Target, a DUF3277 domain-containing protein from Enterobacteriaceae: MGTYSFMDVTASLVGPTGVIDLGAGSANGDAGIKVEMAGPKNTMTVGIDGEVMHNLSPAKNGSITVTLMKTSPVNKKLMQAYNAQTLSSAMWGRNTIVVRNTSSGDLVSASGVAFSQLPANSNGKDAGTMDWKFDCGKIDQQLGEF

Starting design, a 68-residue helical minibinder: SDFIEYILKNIIKEVENFLPKGTDKKDVDELLSKLREVMKSGKSKEEKLDEVLEIINEFYEEQAEKNQ

The predicted pose of the binder on its target:
């Protein structure tokens, strides 16, 4: 029997402006941390005579979204990193994100990481969340077992 | 395993390539020495990853204090 808990999820943003913890303890929102590949790995071509060709994409780019409660103190750290990194193209796209589930052994490494855009900052009836989206030049993943 | 080692090498390489401008050579040498010591240790690769991240975080915190 396997058990999942977000309390076992660790995540670190390592970049030219420092290290920021994004995992459990960061006042994460319900959506937590999402890792997505940008496009398909395979494209299949079928010739008019029925012969098949597979096209293996070399791309490993994707995105990571970290959802934080609006009250999370990590939002300030991320804003400061964003602001500092926008000041020089030499700093842009130079972050690494490592996401780990210590219970399963799941491990994600993203390199060539840039902030995609600042999250929406809403002041409505409920505080809501802030979704920090990162564009990743290369994502490598290994899954474990619960 | 090999995947964690790959991650460790990539992290260290990026940190070496992008230390803050004006970083004191003594501080750079100390950082790299600590990282080499962890990588040569008999600790598990998971423990090495935790320690490498902690060492890098402490380094950046120390650099921030110096720059006010």
């Amino acid at each position: 029997m396997g058990t999942y808990s977000f309390m076992d999820v660790t995540a670190s943003l390592v970049g030219p402006t420092g290290v920021i913890d994004l995992g459990a303890g960061s006042a994460n929102g319900d959506a937590g941390i999402k890792v997505e590949m940008a496009g398909p790995k395979n494209t299949m071509t079928v010739g008019i005579d029925g012969e098949v060709m597979h096209n293996l994409s070399p791309a490993k780019n994707g995105s990571i979204t970290v959802t934080l409660m609006k009250t999370s103190p990590v939002n300030k750290k991320l804003m400061q990193a964003y602001n500092a990194q926008t000041l020089s193209s030499a700093m842009w796209g130079r972050n690494t994100i490592v996401v780990r589930n210590t219970s399963s052994g799941d491990l994600v490494s993203a390199s060539g990481v840039a902030f995609s855009q600042l999250p929406a900052n809403s002041n409505g009836k409920d505080a809501g969340t802030m979704d920090w989206k990162f564009d990743c030049g290369k994502i490598d993943q290994q899954l474990g077992e619960f | 395993s090999d995947f964690i080692e790959y991650i460790l090498k990539n992290i260290i390489k990026e940190v070496e390539n992008f230390l803050p401008k004006g970083t004191d050579k003594k501080d750079v040498d100390e950082l790299l020495s600590k990282l080499r010591e962890v990588m040569k240790s008999g600790k598990s690769k998971e423990e090495k990853l935790d320690e490498v991240l902690e060492i890098i975080n402490e380094f950046y915190e120390e650099q921030a204090e110096k720059n006010q």

The site lay across the target's β-strands and adjoining loops. Binder helix 1 ran from target L107, S109 and K138–Q142 to target P16, while helix 3 covered target T17–V19 and R100, the last forming a salt bridge with binder D50. All structures were computed, and every binding outcome was judged from those predictions rather than measured. Residues below belong to the binder unless marked as the target's.

## Round 1

F18N+E46D replaced F18, which rested on target P16, and E46, which grazed target R100. The variant was predicted to bind about as avidly as the start, which remained the working design. N18 hydrogen-bonded to the backbone of target R94, and I56 left target V19. The polar contact may have offset the lost packing.

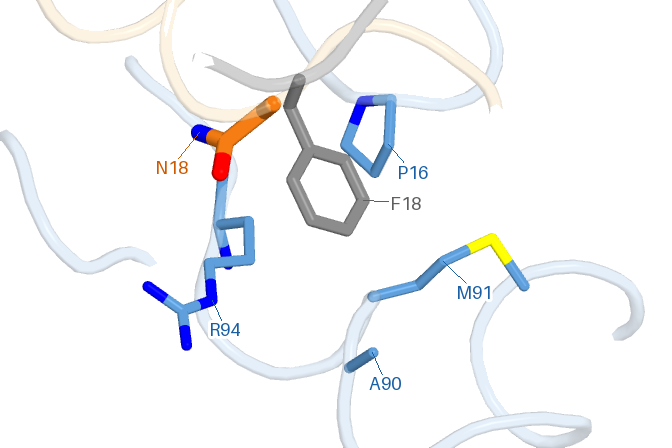
F18N near target P16 and R94, with the old side chain gray, the new one orange and target residues blue. Here and below, any dashes link polar atoms that lie close in one sampled model; the text follows the consensus of the predictions, so the two can differ.

## Round 2

E46N+Y60F altered E46, at the fringe of target R100, and Y60, which lay on target T17 and G18. Predicted binding went up, and both edits entered the working design. F60 additionally reached target P16, L53 met target S12, and N46 stayed marginal. Losing the hydroxyl plausibly seated the ring better on this loop, although neither edit was tested alone.

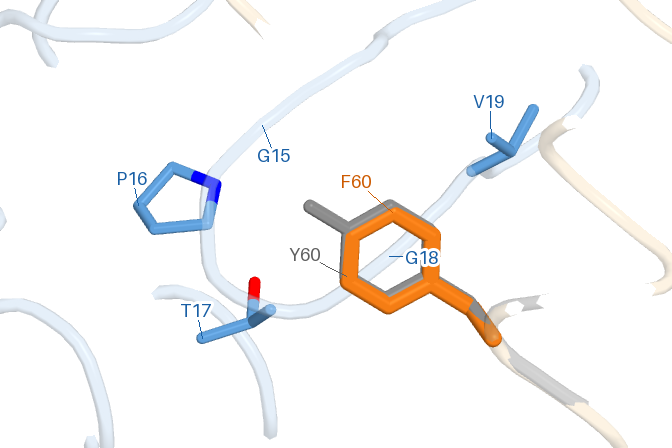
Y60F beside target P16, T17 and G18.

## Round 3

E14T+F18N changed E14, which skimmed target R94 and T96, and F18, which now covered target V14–P16 and R94. The modelled grip stayed about as it was, and neither edit was kept. T14 touched target V14 and hydrogen-bonded to target T96, while N18 held only target P16 and R94. Gains and losses may have cancelled.

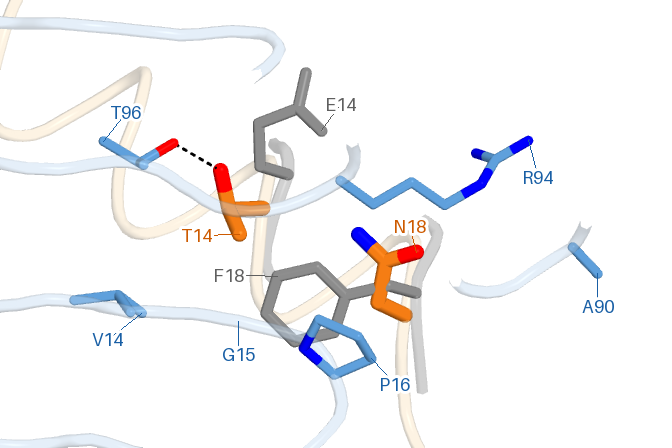
E14T+F18N with target V14, P16, R94 and T96.

## Round 4

N57E+F60E replaced N57, on target V19, and F60, on target P16–G18. The variant underperformed the working design in the prediction. E57 kept target V19, but E60 touched only target G18, and L53 lost target S12. A flexible, charged side chain was probably a poor substitute for a ring lying along the loop.

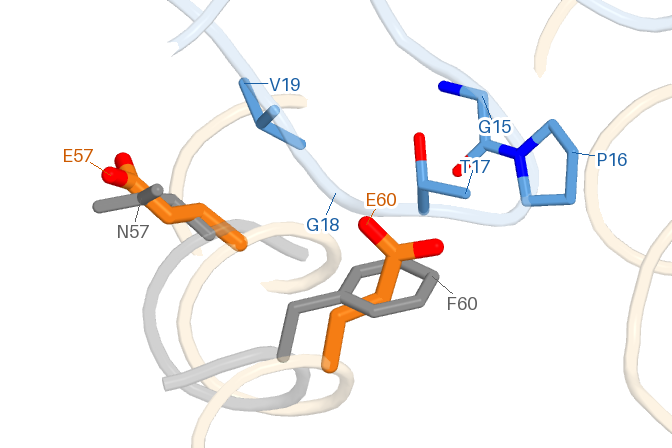
N57E+F60E beside target G15–V19.

## Round 5

N46H+L49V+F60H changed N46 and L49, respectively near and against target R100, and F60 on target P16–G18. Modelling indicated a weaker interface. H46 gained a backbone hydrogen bond with target R100 and V49 still touched that residue, but H60 retained only target G18. Reduced loop coverage by the smaller, more polar ring may have outweighed the new bond.

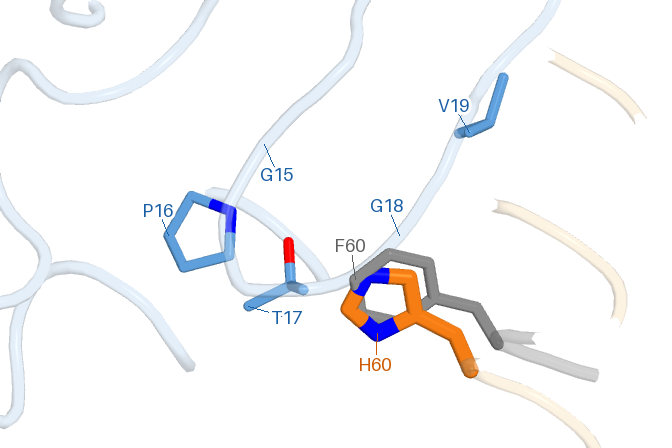
F60H beside target G15–V19.

## Round 6

I11Q+F18V+L49F altered I11, which brushed target T96 and V98, F18 on target V14–P16 and R94, and L49 on target R100. The modelled variant seemed a far weaker binder. F49 added target V98 and L107, and N46 gained hydrogen bonds, but V18 lost target V14 and Y6 lost its bond to target D140. Crowding at position 49, or polar Q11 beside target valines, could have been responsible.

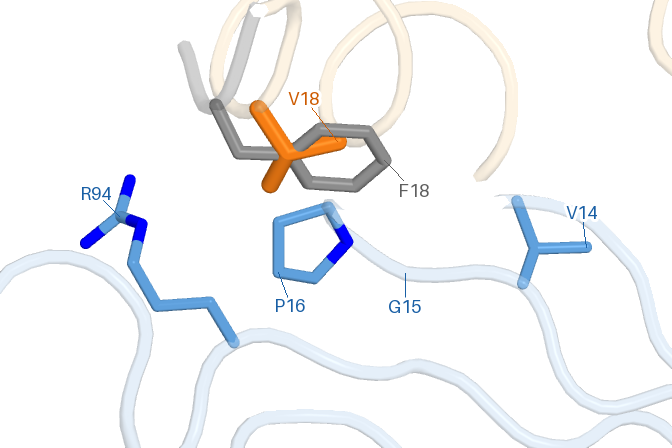
F18V with target V14–P16 and R94.

## Round 7

F3Y+L49Y replaced F3, which sat against target L107 and D140–Q142, and L49, against target R100. The variant was expected to bind far less avidly than the working design. It could not be placed reliably on the target, so no contacts explained the loss. Either tyrosine might have introduced excess bulk or a buried, unpaired hydroxyl.

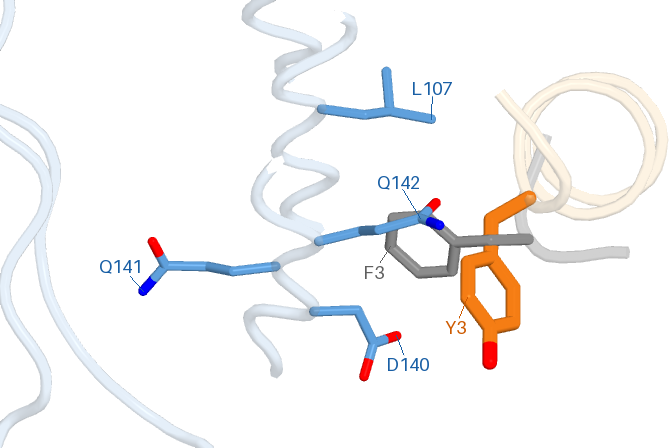
F3Y with target L107 and D140–Q142.

## Round 8

L49E+F60Y changed L49, on target R100, and F60, on target P16–G18. Predicted binding fell sharply, and the bound arrangement was uncertain. Because the starting design had accommodated Y60, L49E was the likelier cause. Nonpolar contact with the arginine may have mattered more here than an opposite charge.

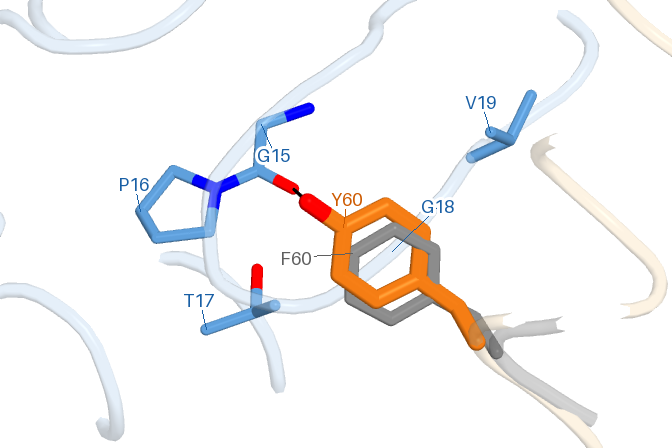
F60Y beside target G15–V19.

## Round 9

I7L+F18Y+F60R altered I7, on target L107 and S109, together with F18 and F60, which both touched target P16. The computed grip loosened greatly, leaving no dependable geometry to inspect. A charge at position 60 may have been unfavorable, as in round 4, but the edits could not be separated.

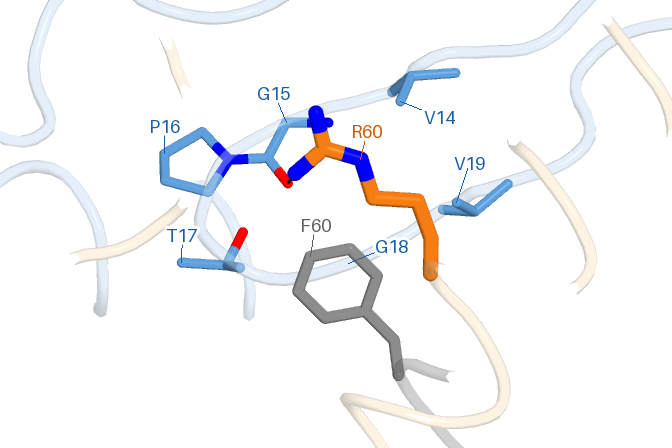
F60R beside target V14–V19.

## Round 10

V15Q+N46D changed peripheral residues, V15 near target V14 and N46 near target R100. The variant was predicted to underperform the working design. Both new side chains remained peripheral, while I56 gained target V14 and F18 lost target G15. These small shifts did not explain the decline.

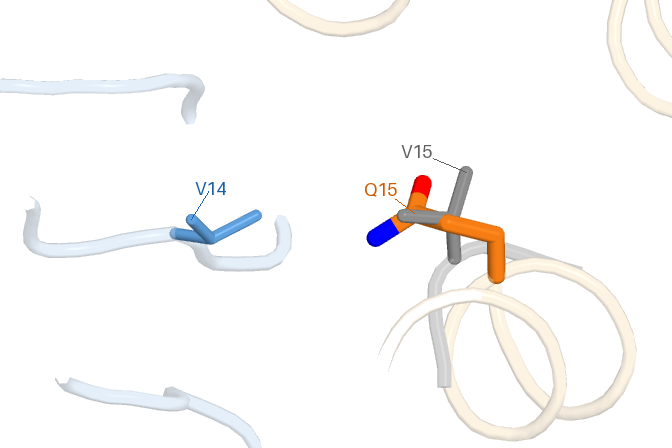
V15Q near target V14.

## Round 11

Y6E+F18T+N57L replaced Y6, hydrogen-bonded to target K138 and D140, F18 on target V14–P16 and R94, and N57 on target V19. The modelled interface weakened. E6 made no stable contact, T18 kept only target P16 and R94, and L57 stayed on target V19. Losing the tyrosine's bonds and placing an acid near target D140 may both have contributed.

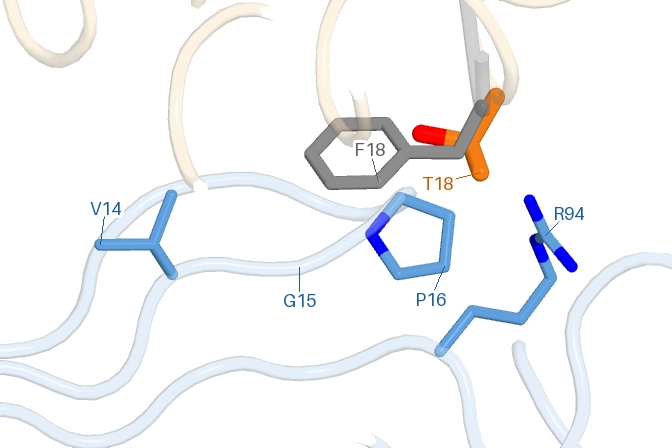
F18T with target V14–P16 and R94.

## Round 12

F3Q+L49V altered F3, against target L107 and D140–Q142, and L49, against target R100. In the model, the variant appeared a much weaker binder and had no reliable placement. Glutamine may have deprived target L107 of a hydrophobic partner, although L49V had also featured in the decline of round 5.

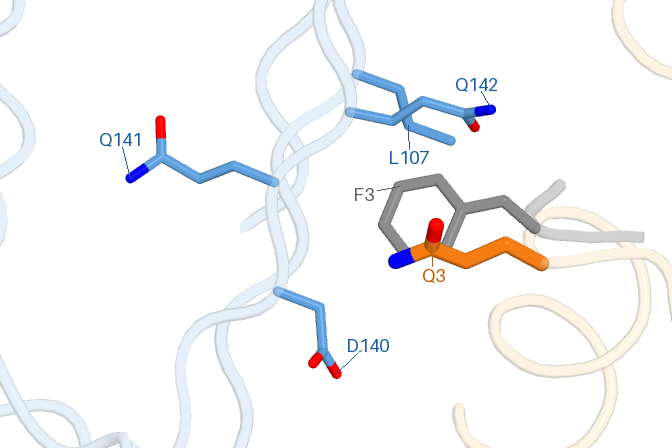
F3Q with target L107 and D140–Q142.

## Round 13

F18I+L53H replaced F18, on target V14–P16 and R94, and L53, on target S12. The variant was predicted to bind far less avidly than the working design. The complex was too uncertain for contacts to be assigned. A polar ring at position 53 might have fitted poorly against the strand, but F18I could not be excluded.

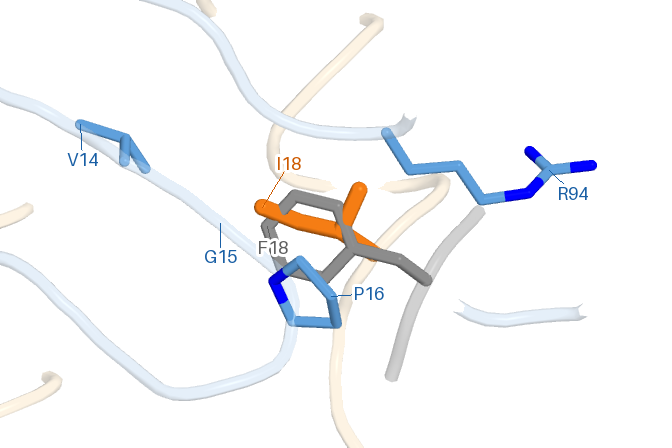
F18I with target V14–P16 and R94.

## Round 14

I7T+F18N+N57K changed I7 on target L107 and S109, F18 on target V14–P16 and R94, and N57 on target V19. Predicted binding rose, and all three edits joined the working design.

K57 kept target V19 and formed a salt bridge with target D21. T7 lay against target V98 and S109, and N18 touched only target R94. Elsewhere, N46 gained a hydrogen bond to target R100 and Y6 lost its bond to target D140. Lysine plausibly helped by offering a nonpolar stem to the valine and a positive tip to the aspartate, although its effect was not isolated.

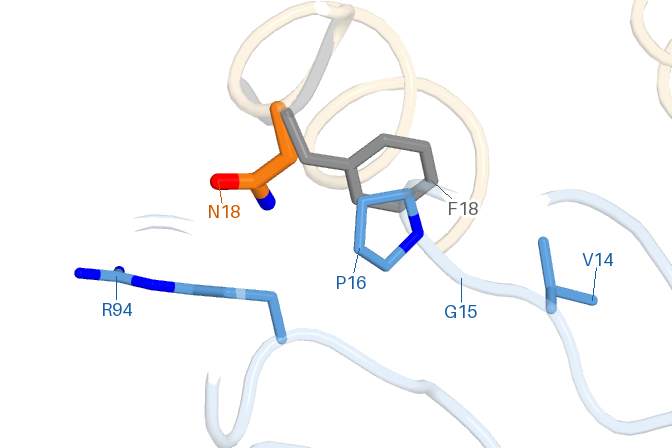
F18N with target V14–P16 and R94.

## Round 15

I4D+N18Y replaced I4, on target L107, and N18, on target R94. The predicted grip loosened. Y18 moved onto target G15 and P16, F60 lost target P16, and E14 formed a salt bridge with target R94. D4 remained against target L107, probably a poor neighbor for a carboxylate. The rings at positions 18 and 60 may also have competed for the proline.

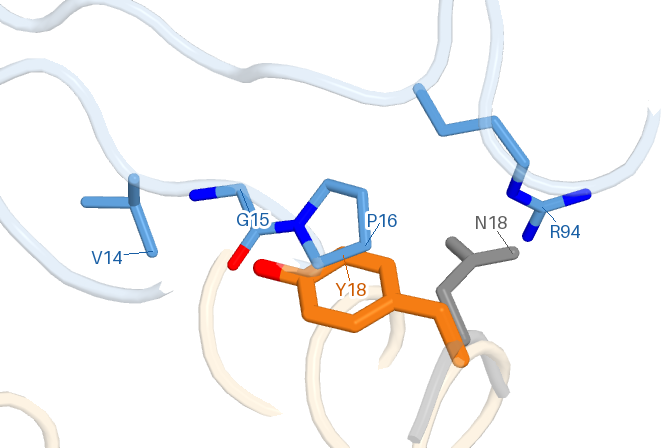
N18Y with target V14–P16 and R94.

## Round 16

F3L+N10L altered F3, on target L107, S109 and D140–Q142, and N10, which grazed target T96 and S111. The variant was predicted to outbind the working design and replaced it. L3 kept the ring's contacts except target S109, L10 settled against target S111, and I11 lost contact with target V98. Leucine at position 10 may have filled a loosely covered part of the sheet.

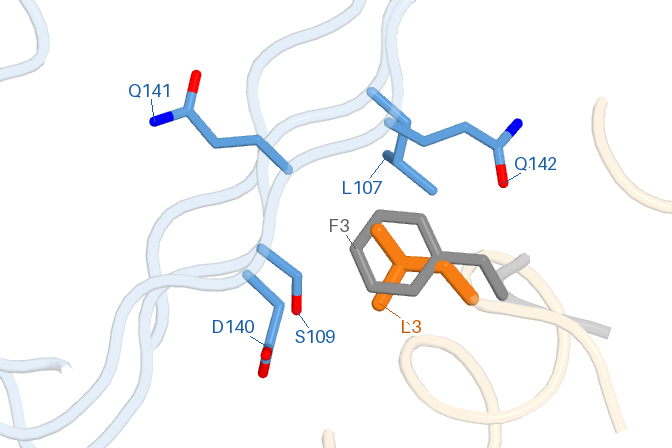
F3L with target L107, S109 and D140–Q142.

## Round 17

D2N+L3F+I4M changed D2, which had no lasting target contact, L3 on target L107 and D140–Q142, and I4 on target L107. The modelled interface was about as strong as before, and the edits were not kept. N2 stayed free, M4 held target L107, and F3 regained target S109 as T7 lost a hydrogen bond to it. Tolerance of the reversion hinted that N10L had mattered more in round 16.

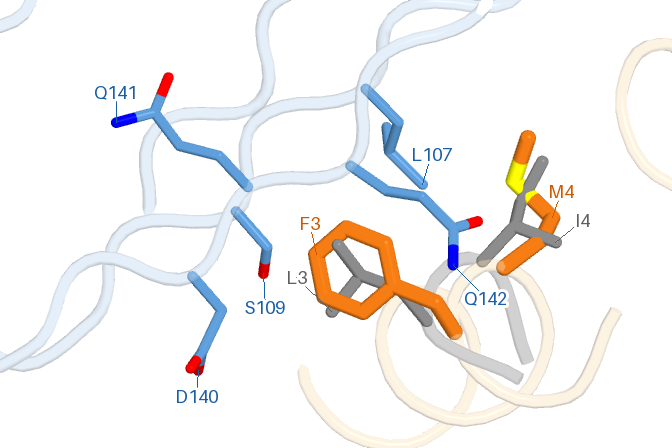
L3F+I4M with target L107, S109 and D140–Q142.

## Round 18

L3F+K34E replaced L3, on target L107 and D140–Q142, and K34, a helix 2 residue without persistent target contact. The modelled variant seemed a weaker binder. F3 again reached target S109 and T7 lost its bond there, while S1 bonded to target Q142 and I11 met target V98. E34 stayed off the interface. The contacts did not explain the difference from round 17, leaving an indirect effect of the charge reversal possible.

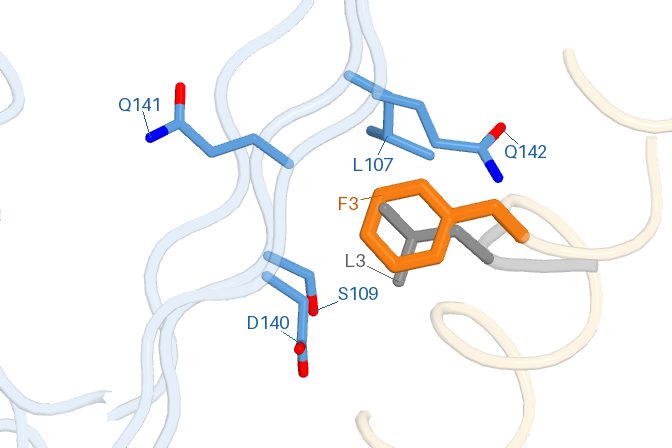
L3F with target L107, S109 and D140–Q142.

## Round 19

L3F+L10H+F60L altered L3 on target L107 and D140–Q142, L10 on target S111, and F60 on target P16–G18. The variant was expected to bind less avidly than the working design. H10 kept target S111 and hydrogen-bonded to target T96, but L60 reached only target G18, and T7 again lost its bond to target S109. Reduced loop coverage probably contributed, echoing rounds 4 and 5.

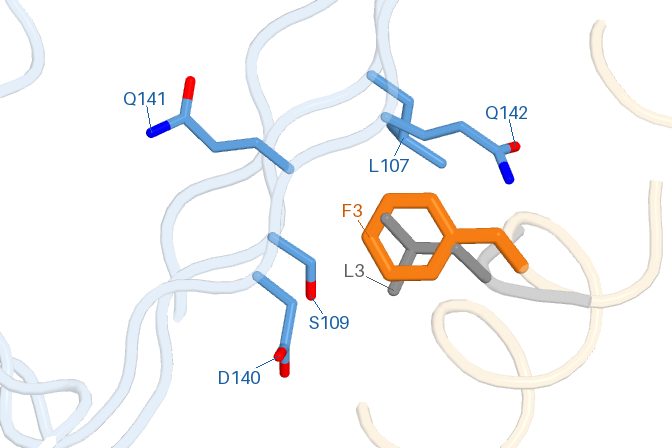
L3F beside target L107, S109 and D140–Q142.

## Final design and target preferences

The best design overall came from round 16: SDLIEYTLKLIIKEVENNLPKGTDKKDVDELLSKLREVMKSGKSKNEKLDEVLEIIKEFFEEQAEKNQ

It carried F3L+I7T+N10L+F18N+E46N+N57K+Y60F and was predicted to bind far better than the start, with a confidently modelled interface.

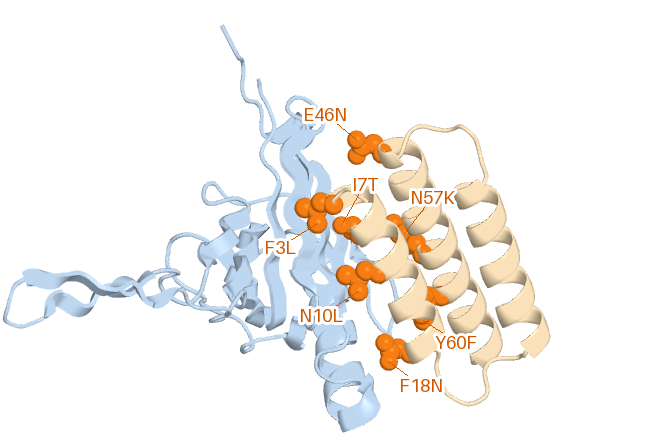
The final complex, with the target pale blue, the binder pale orange and side chains that differ from the start as orange spheres.

Because edits always came in groups, preferences at single positions remained inferences. On helix 1, the predictions favored hydrophobic side chains at positions 3 and 4 against target L107, a threonine at 7 able to hydrogen-bond to target S109, and leucine at 10 over target S111. Position 18 did not need a ring, as asparagine beside target R94 sufficed.

On helix 3, they favored phenylalanine at 60 across target P16–G18, lysine at 57 spanning target V19 and D21, and aliphatic L53 and I56 on target S12 and V19. Around target R100, the favored arrangement combined hydrogen bonds from N46, nonpolar contact from L49 and a salt bridge from D50.

The predictions disfavored variants with polar or charged residues at positions 3, 4, 53 or 60, with glutamate at 6, with leucine in place of F60, or with any tested replacement of L49. New hydrogen bonds elsewhere did not rescue variants that gave up the phenylalanine's coverage of target P16–G18.